Fitting a nanobody to a Streptomyces SH3 domain-containing protein

A phenylalanine sits on a strand of this SH3 domain-containing protein from Streptomyces, offering its flat, greasy ring to a binder. The site also includes a pair of tyrosines, some charged residues and a loop of small side chains. Here we follow a nanobody against that surface, comparing each mutant with the current lead, the best design so far. Every structure and outcome comes from a computer prediction, with nothing measured at the bench.

The target sequence is: MPRNRTRLAAAGLALVGAATMTGVAAGTAHAGASGFYVSLQPNSNVRTGPFVVARLLTNTGPTVDRFYMDGVCYLEGDRVTAGGYTTDIWYRGTVFDSASPATYRTAWVWGGNVNIGKDPSDSVDQC

The starting nanobody is: QVQLQESGGGLVQPGGSLRLSCAASGSIGSVFLMGWYRQTPGNQRELVATILSDGKINYADSLKGRFTISRENAENTVYLQMNSLKPEDTAIYYCKYLARTSRGYLDDYWGQGTQVTVSS

The two are predicted to dock like this:
């Protein structure tokens, strides 16, 4: 399935430079790494580490937009190809199920199953 | 310490209604999810309803149409309106907030629970 884009870099603002400006123009500022909050793809494994043999904490099951991730950092882990997409980026964070009491406070999800714009995300730093 | 306090539980006849509320006391960080769960003896807590910070709502399939979750926009208060109550709705109802801790991580906060008993 195509990935949801939750954040994109804004196009730069070009200033026309023929006049002196006495007002303050806010430039584009890079947001520091602040984490992300997005849904996970269905049928996605949630694991204890950034590799395919890491212990399985849960699977997100068939329901779209049920599991969510508050992502805090990434690492390069196992390189995986699924659904025509390949990455070695894995995210760590809190994963929760919006439809049960389950919360996984330290969890890893392969980047292809995180509904974020690109891997690695600009919203987090490397762990 | 953050504490969640449920209210509105009690004894009600079949077909009746109750409105549960839950409010946080103490300093709580950004709230990502508020929800209601219920538990009968010997069973795990099960979903009743959740409302996410973006307003998305989820209900247990069996409860759609009878229960309505809502929140106060200006306060961290969540409600559950329960209509057409049946004996099988008898349970302890817990509220849960998913919110940032003082250390910046997202984690659960649970209330103490409020008993709902549906019996003639």
């Amino acid at each position: 399935m195509p990935r949801n884009r939750t954040r994109l870099a804004a196009a730069g603002l070009a200033l026309v430079g023929a006049a002196t400006m006495t007002g303050v123009a806010a430039g584009t500022a890079h947001a520091g790494a602040s984490g992300f909050y997005v849904s996970l793809q269905p049928n996605s494994n949630v694991r204890t580490g950034p590799f395919v043999v890491a212990r399985l904490l849960t699977n997100t099951g068939p329901t779209v937009d049920r599991f969510y991730m508050d992502g805090v950092c990434y690492l390069e882990g196992d390189r995986v190809t699924a659904g025509g997409y390949t990455t070695d980026i894995w995210y760590r964070g809190t994963v929760f199920d919006s439809a049960s009491p389950a919360t996984y406070r330290t969890a890893w999800v392969w980047g292809g199953n995180v509904n974020i714009g690109k891997d690695p995300s600009d919203s987090v730093d490397q762990c | 310490q953050v504490q969640l306090q449920e209210s509105g539980g009690g004894l009600v006849q079949p077909g009746g209604s109750l409105r549960l509320s839950c409010a946080a006391s103490g300093s709580i960080g950004s709230v990502f999810l508020m929800g209601w769960y219920r538990q009968t003896p010997g069973n795990q807590r099960e979903l009743v309803a959740t409302i996410l910070s973006d307003g998305k709502i989820n209900y247990a399939d069996s409860l759609k149409g009878r229960f309505t979750i809502s929140r106060e926009n200006a306060e961290n208060t969540v409600y559950l309106q329960m209509n057409s109550l049946k004996p099988e709705d008898t349970a302890i109802y817990y509220c849960k907030y998913l919110a940032r801790t003082s250390r910046g991580y997202l984690d659960d906060y649970w209330g103490q629970g409020t008993q709902v008993t549906v019996s003639s």

Numbering runs sequentially along each chain, with no antibody scheme. At the start, the nanobody's L33, L52, L98 and L106 gather around that phenylalanine, target F96. These leucines come from the binding loops CDR1, CDR2 and CDR3, while the framework's Y37, L47 and W110 meet the target loop from A99 to P101.

What happens with L to P at position 52 and K to R at position 56, both in CDR2? Computed binding falls sharply. In the starting design, L52 rests against target Y68, F96 and S98, and K56 makes a salt bridge and a hydrogen bond with target D65. The mutant has no reliable predicted pose. Proline may remove packing and distort the loop, but the two mutations cannot be judged separately.

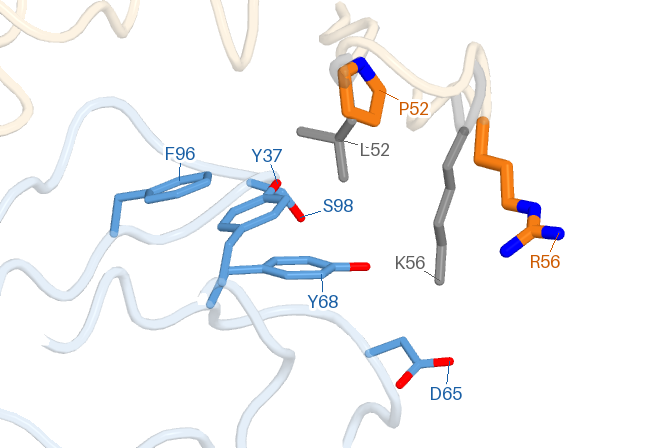
L to P at position 52 and K to R at position 56 are overlaid on the earlier pose, with old side chains gray, new ones orange, and target Y37, D65, Y68, F96 and S98 blue. Dashes in these pictures mark polar contacts in a single prediction; the description keeps to bonds found in a majority of the models.

How about D to Y at position 107, in CDR3? This mutant is less likely to bind, by the model. D107 lies against target R105 and forms a salt bridge with it. A bulky ring may fit poorly here, though the model cannot place the mutant well enough to show why.

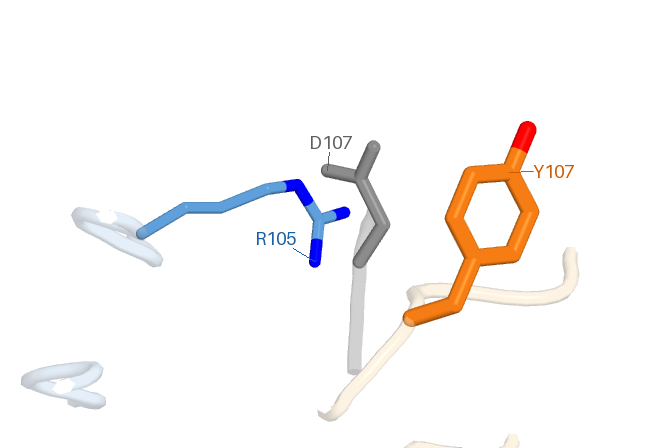
D to Y at position 107 is shown with target R105.

What if CDR3 takes L to F at position 106 and D to T at position 107? Computed binding goes down. L106 normally nestles against target D70, T94 and F96, with a backbone hydrogen bond to T94, while D107 pairs with target R105. Phenylalanine might crowd the leucine's space, but the new pose is uncertain and either mutation could be responsible.

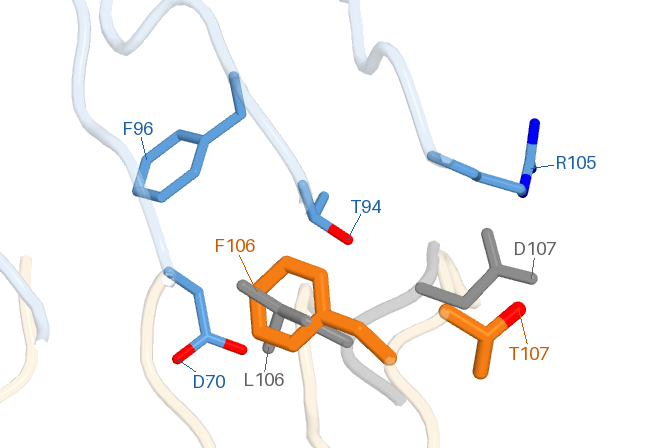
L to F at position 106 and D to T at position 107 are overlaid on the earlier pose, with target D70, T94, F96 and R105.

What comes of S to R at position 30, in CDR1, with L to Y at position 98, in CDR3? The model finds binding far less likely, so the starting design remains the current lead. S30 has no lasting contact with the target, whereas L98 touches target F96. A larger, more polar tyrosine could disrupt that packing, although there is no trustworthy pose to check and the arginine may contribute.

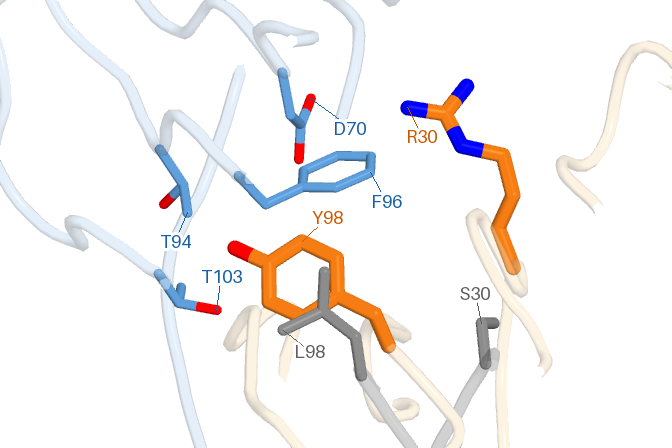
S to R at position 30 and L to Y at position 98 appear with target D70, T94, F96 and T103.

How does CDR1 respond to S to F at position 30 and F to I at position 32? Computed binding rises sharply, and this mutant becomes the current lead. Where F32 met only target Y37, I32 reaches target Y37, D70 and F96. The new F30 just grazes target G35.

The nanobody also shifts its pose. Its S53 and the backbone of D54 gain hydrogen bonds to target Y37, and K56 trades its hydrogen bond to target D65 for packing. D107 stops packing against target R105 but keeps the salt bridge, and D108 loses its hydrogen bond to target T103. The smaller, branched isoleucine plausibly lets the loops settle closer, but the gain belongs to the pair of mutations.

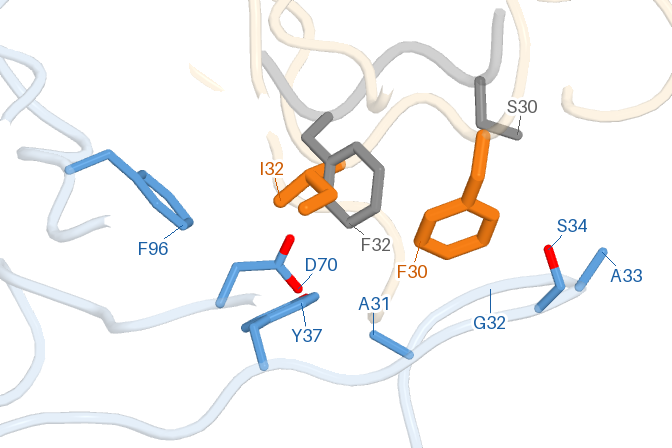
S to F at position 30 and F to I at position 32 are shown with target A31 to S34, Y37, D70 and F96.

What follows from T to N at position 50, in CDR2, and D to K at position 107? Computed binding drops. N50 keeps the hydrogen bond that threonine made to the backbone of target S98. K107, however, gives up the salt bridge and only brushes target R105, and I32 loses touch with target D70. Repulsion between lysine and arginine is a possible cause, though a cost from asparagine cannot be excluded.

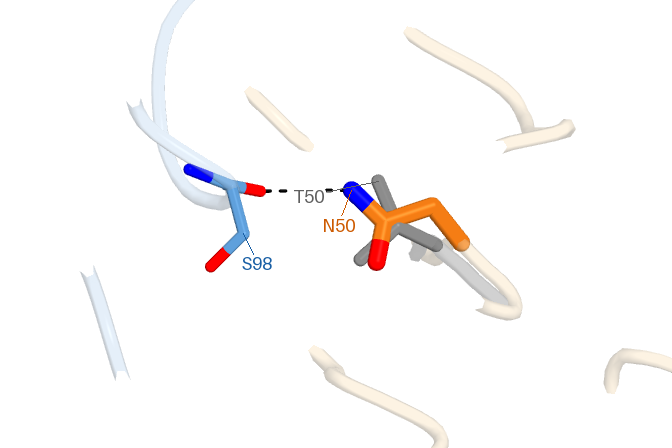
T to N at position 50 is shown near target S98, with the old binder overlaid on the new pose.

And L to K at position 52, together with D to E at position 107? This mutant is much less likely to bind, by the model, which settles on no clear pose. In the current lead, L52 lies against target Y37 and Y68, and D107 pairs with target R105. Glutamate preserves the negative charge, so suspicion falls more on placing a charged lysine in an aromatic patch.

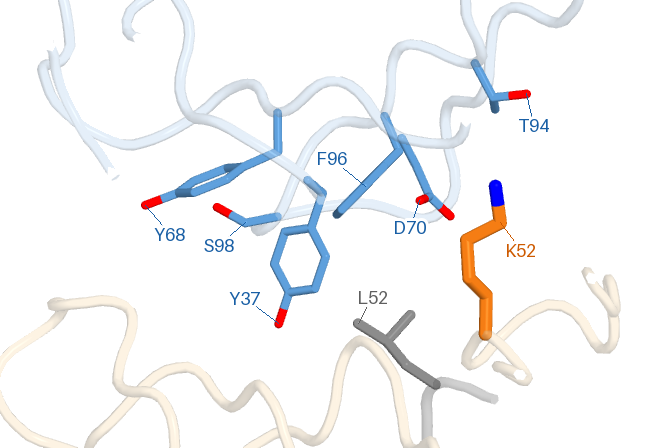
L to K at position 52 appears among target residues including Y37, Y68 and F96.

What do K to Y at position 56 and R to Y at position 100, in CDR3, do? They send computed binding steeply down. K56 had leaned on target D65, and R100 had formed a salt bridge with target D70. The mutant cannot be placed with confidence, but removing positive charges beside two aspartates is a reasonable explanation.

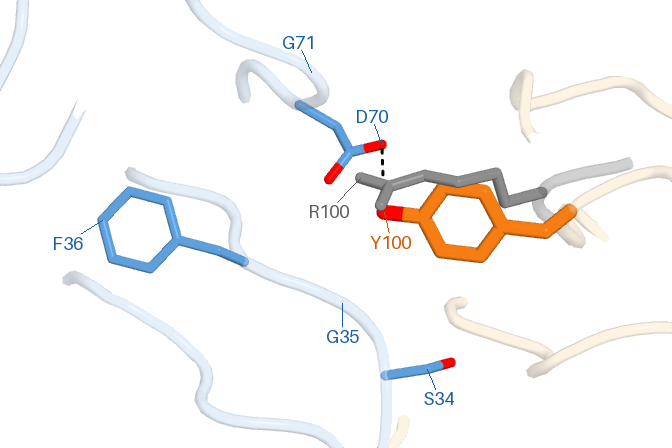
R to Y at position 100 is shown with target S34, G35, F36, D70 and G71.

What about D to P at position 107? Computed binding goes up, and the proline joins the current lead. The salt bridge to target R105 gives way to a glancing contact, while L52 gains packing against target F96. That bridge is therefore dispensable in the model. Proline restricts the backbone and may hold CDR3 in a useful shape, which the other residues tried here would not do in the same way.

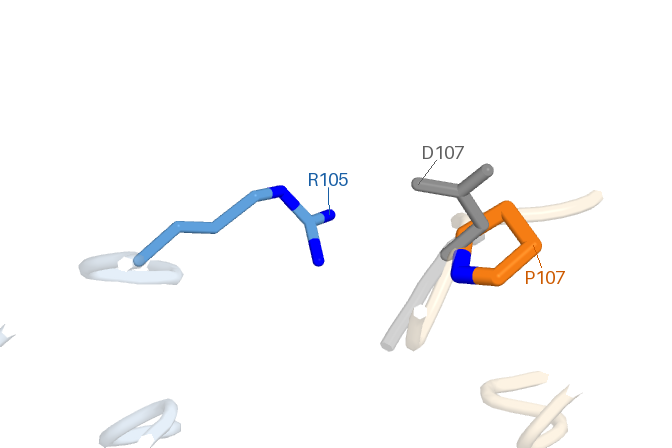
D to P at position 107 is shown with target R105.

Does F to Y at position 30 make a difference? Computed binding stays about level, and phenylalanine is kept. In the current lead, F30 lies against target S34, while Y30 meets target G32 instead. This stretch of the target seems to accommodate either ring, with no evident reward for the hydroxyl.

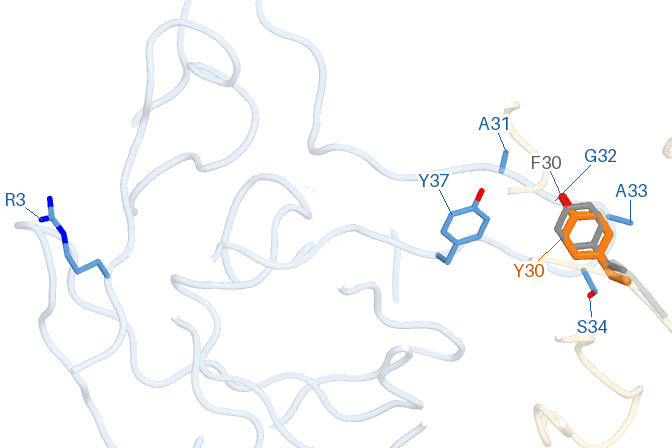
F to Y at position 30 appears with target R3, A31 to S34 and Y37.

How do N to L at position 58, in CDR2, and K to F at position 96, in CDR3, fare? The mutant is more likely to bind, by the model, and both mutations carry forward. N58 only skimmed target S98 and A99, and K96 did the same at target S100 and P101. Now L58 sits against target A99, the nanobody's F96 rests on target P101, and L98 picks up target T103. Nonpolar side chains probably suit alanine and proline better, though neither mutation is tested alone.

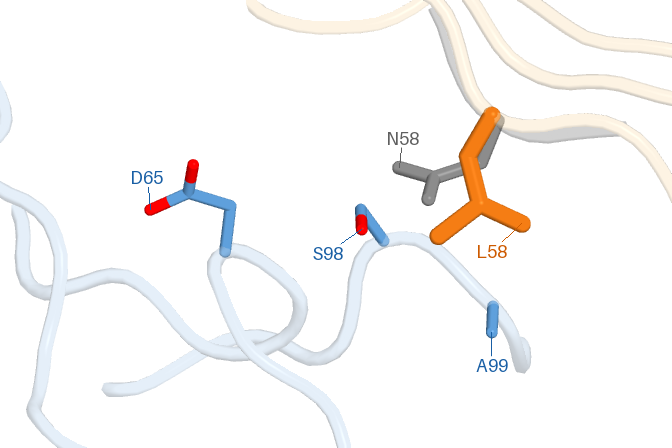
N to L at position 58 is shown with target D65, S98 and A99, with the old binder overlaid on the new pose.

What is the effect of L to A at position 33, in CDR1, and L to F at position 58? Computed binding drops a long way, and no dependable pose emerges. L33 had covered target F96 and S98, and L58 had covered target A99. Alanine may leave a gap, phenylalanine may be too bulky, or both.

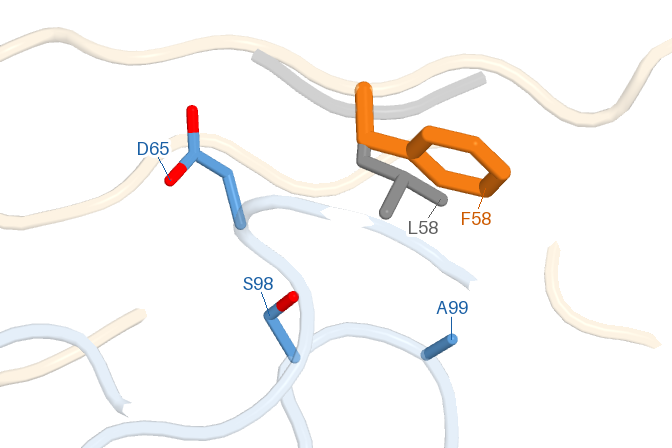
L to F at position 58 is overlaid on the earlier pose, with target D65, S98 and A99.

Does I to T at position 57, in CDR2, change anything? By the model, binding is about as likely as before, so the current lead stands. Neither side chain makes steady contact with the target, which may explain the tolerance. L33 loses its contact with target F96, without a clear cost.

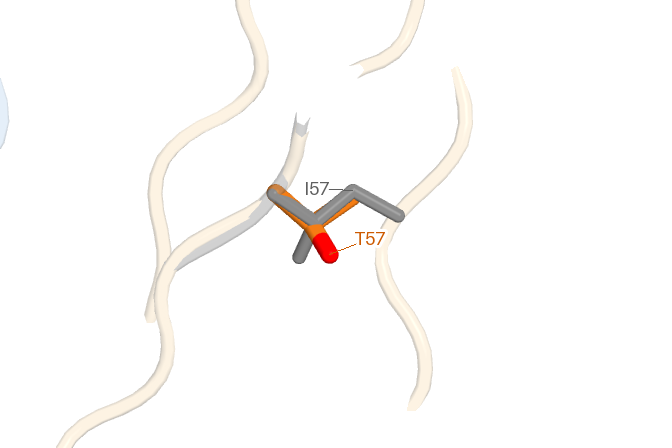
I to T at position 57 is shown with the old binder overlaid on the new pose and no target residue near enough to draw.

Where do F to N at position 96 and R to G at position 100 take the nanobody? Its computed binding goes far down. In the current lead, R100 bridges to target D70, lies against target G35 and hydrogen bonds to the backbone of target A33, while the nanobody's F96 covers target P101. Neither replacement holds a contact. L106 gains target D70, but L33 loses target F96 and L98 loses target T103. Stripping contacts from two parts of the site probably accounts for the fall.

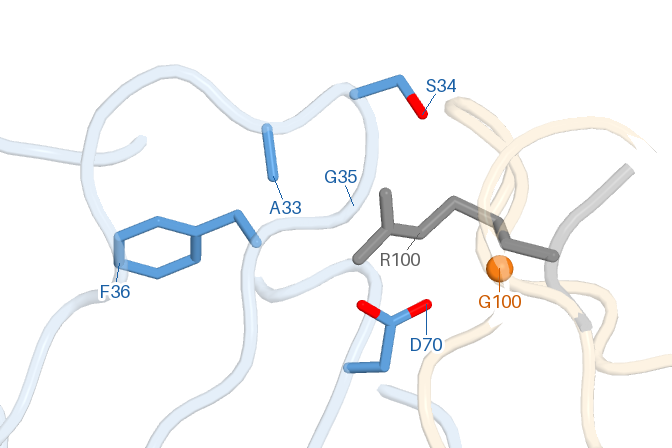
R to G at position 100 appears with target A33 to F36 and D70.

What happens with D to Y at position 54, in CDR2, and R to E at position 100? The mutant is far less likely to bind, by the model, and its pose is unresolved. D54 had hydrogen bonded to target Y37 through both backbone and side chain, and R100 had engaged target A33, G35 and D70. Glutamate would be expected to repel that aspartate, while tyrosine may disturb the hydrogen bonds.

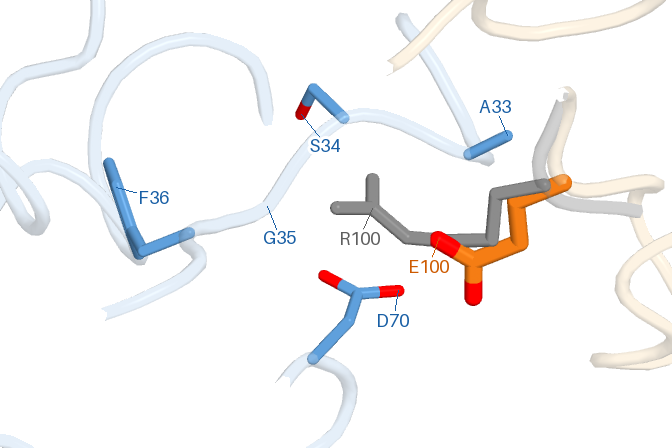
R to E at position 100 is overlaid on the earlier pose, with target A33 to F36 and D70.

The best design overall carries S to F at position 30, F to I at position 32, N to L at position 58, K to F at position 96 and D to P at position 107. Its computed binding is far above the start, and its interface is predicted with confidence.

Its sequence is: QVQLQESGGGLVQPGGSLRLSCAASGSIGFVILMGWYRQTPGNQRELVATILSDGKILYADSLKGRFTISRENAENTVYLQMNSLKPEDTAIYYCFYLARTSRGYLPDYWGQGTQVTVSS

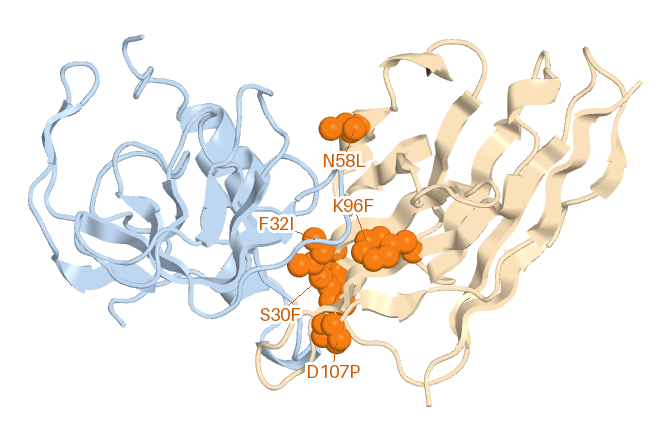
The whole final complex shows the target in pale blue and the nanobody in pale orange, with side chains that differ from the start as orange spheres.

So what does this target want from a binder? The predictions favor branched, nonpolar side chains over target Y37, Y68 and F96, supplied by the nanobody's I32, L33, L52, L98 and L106. They also favor nonpolar cover for target A99 and P101, from the nanobody's L58 and F96 alongside its framework Y37, L47 and W110. Polar contacts complete the fit: R100 pairs with target D70, S53 and D54 hydrogen bond to target Y37, and T50 reaches the backbone of target S98. Proline is preferred at nanobody position 107, either F or Y serves at 30, and 57 tolerates threonine.

The predictions argue against replacing the nanobody's R100, putting tyrosine at its position 107, or exchanging its interface leucines for aromatic, charged or much smaller residues. Most of those warnings come from paired mutations, so they are firmer as a pattern than at any single position.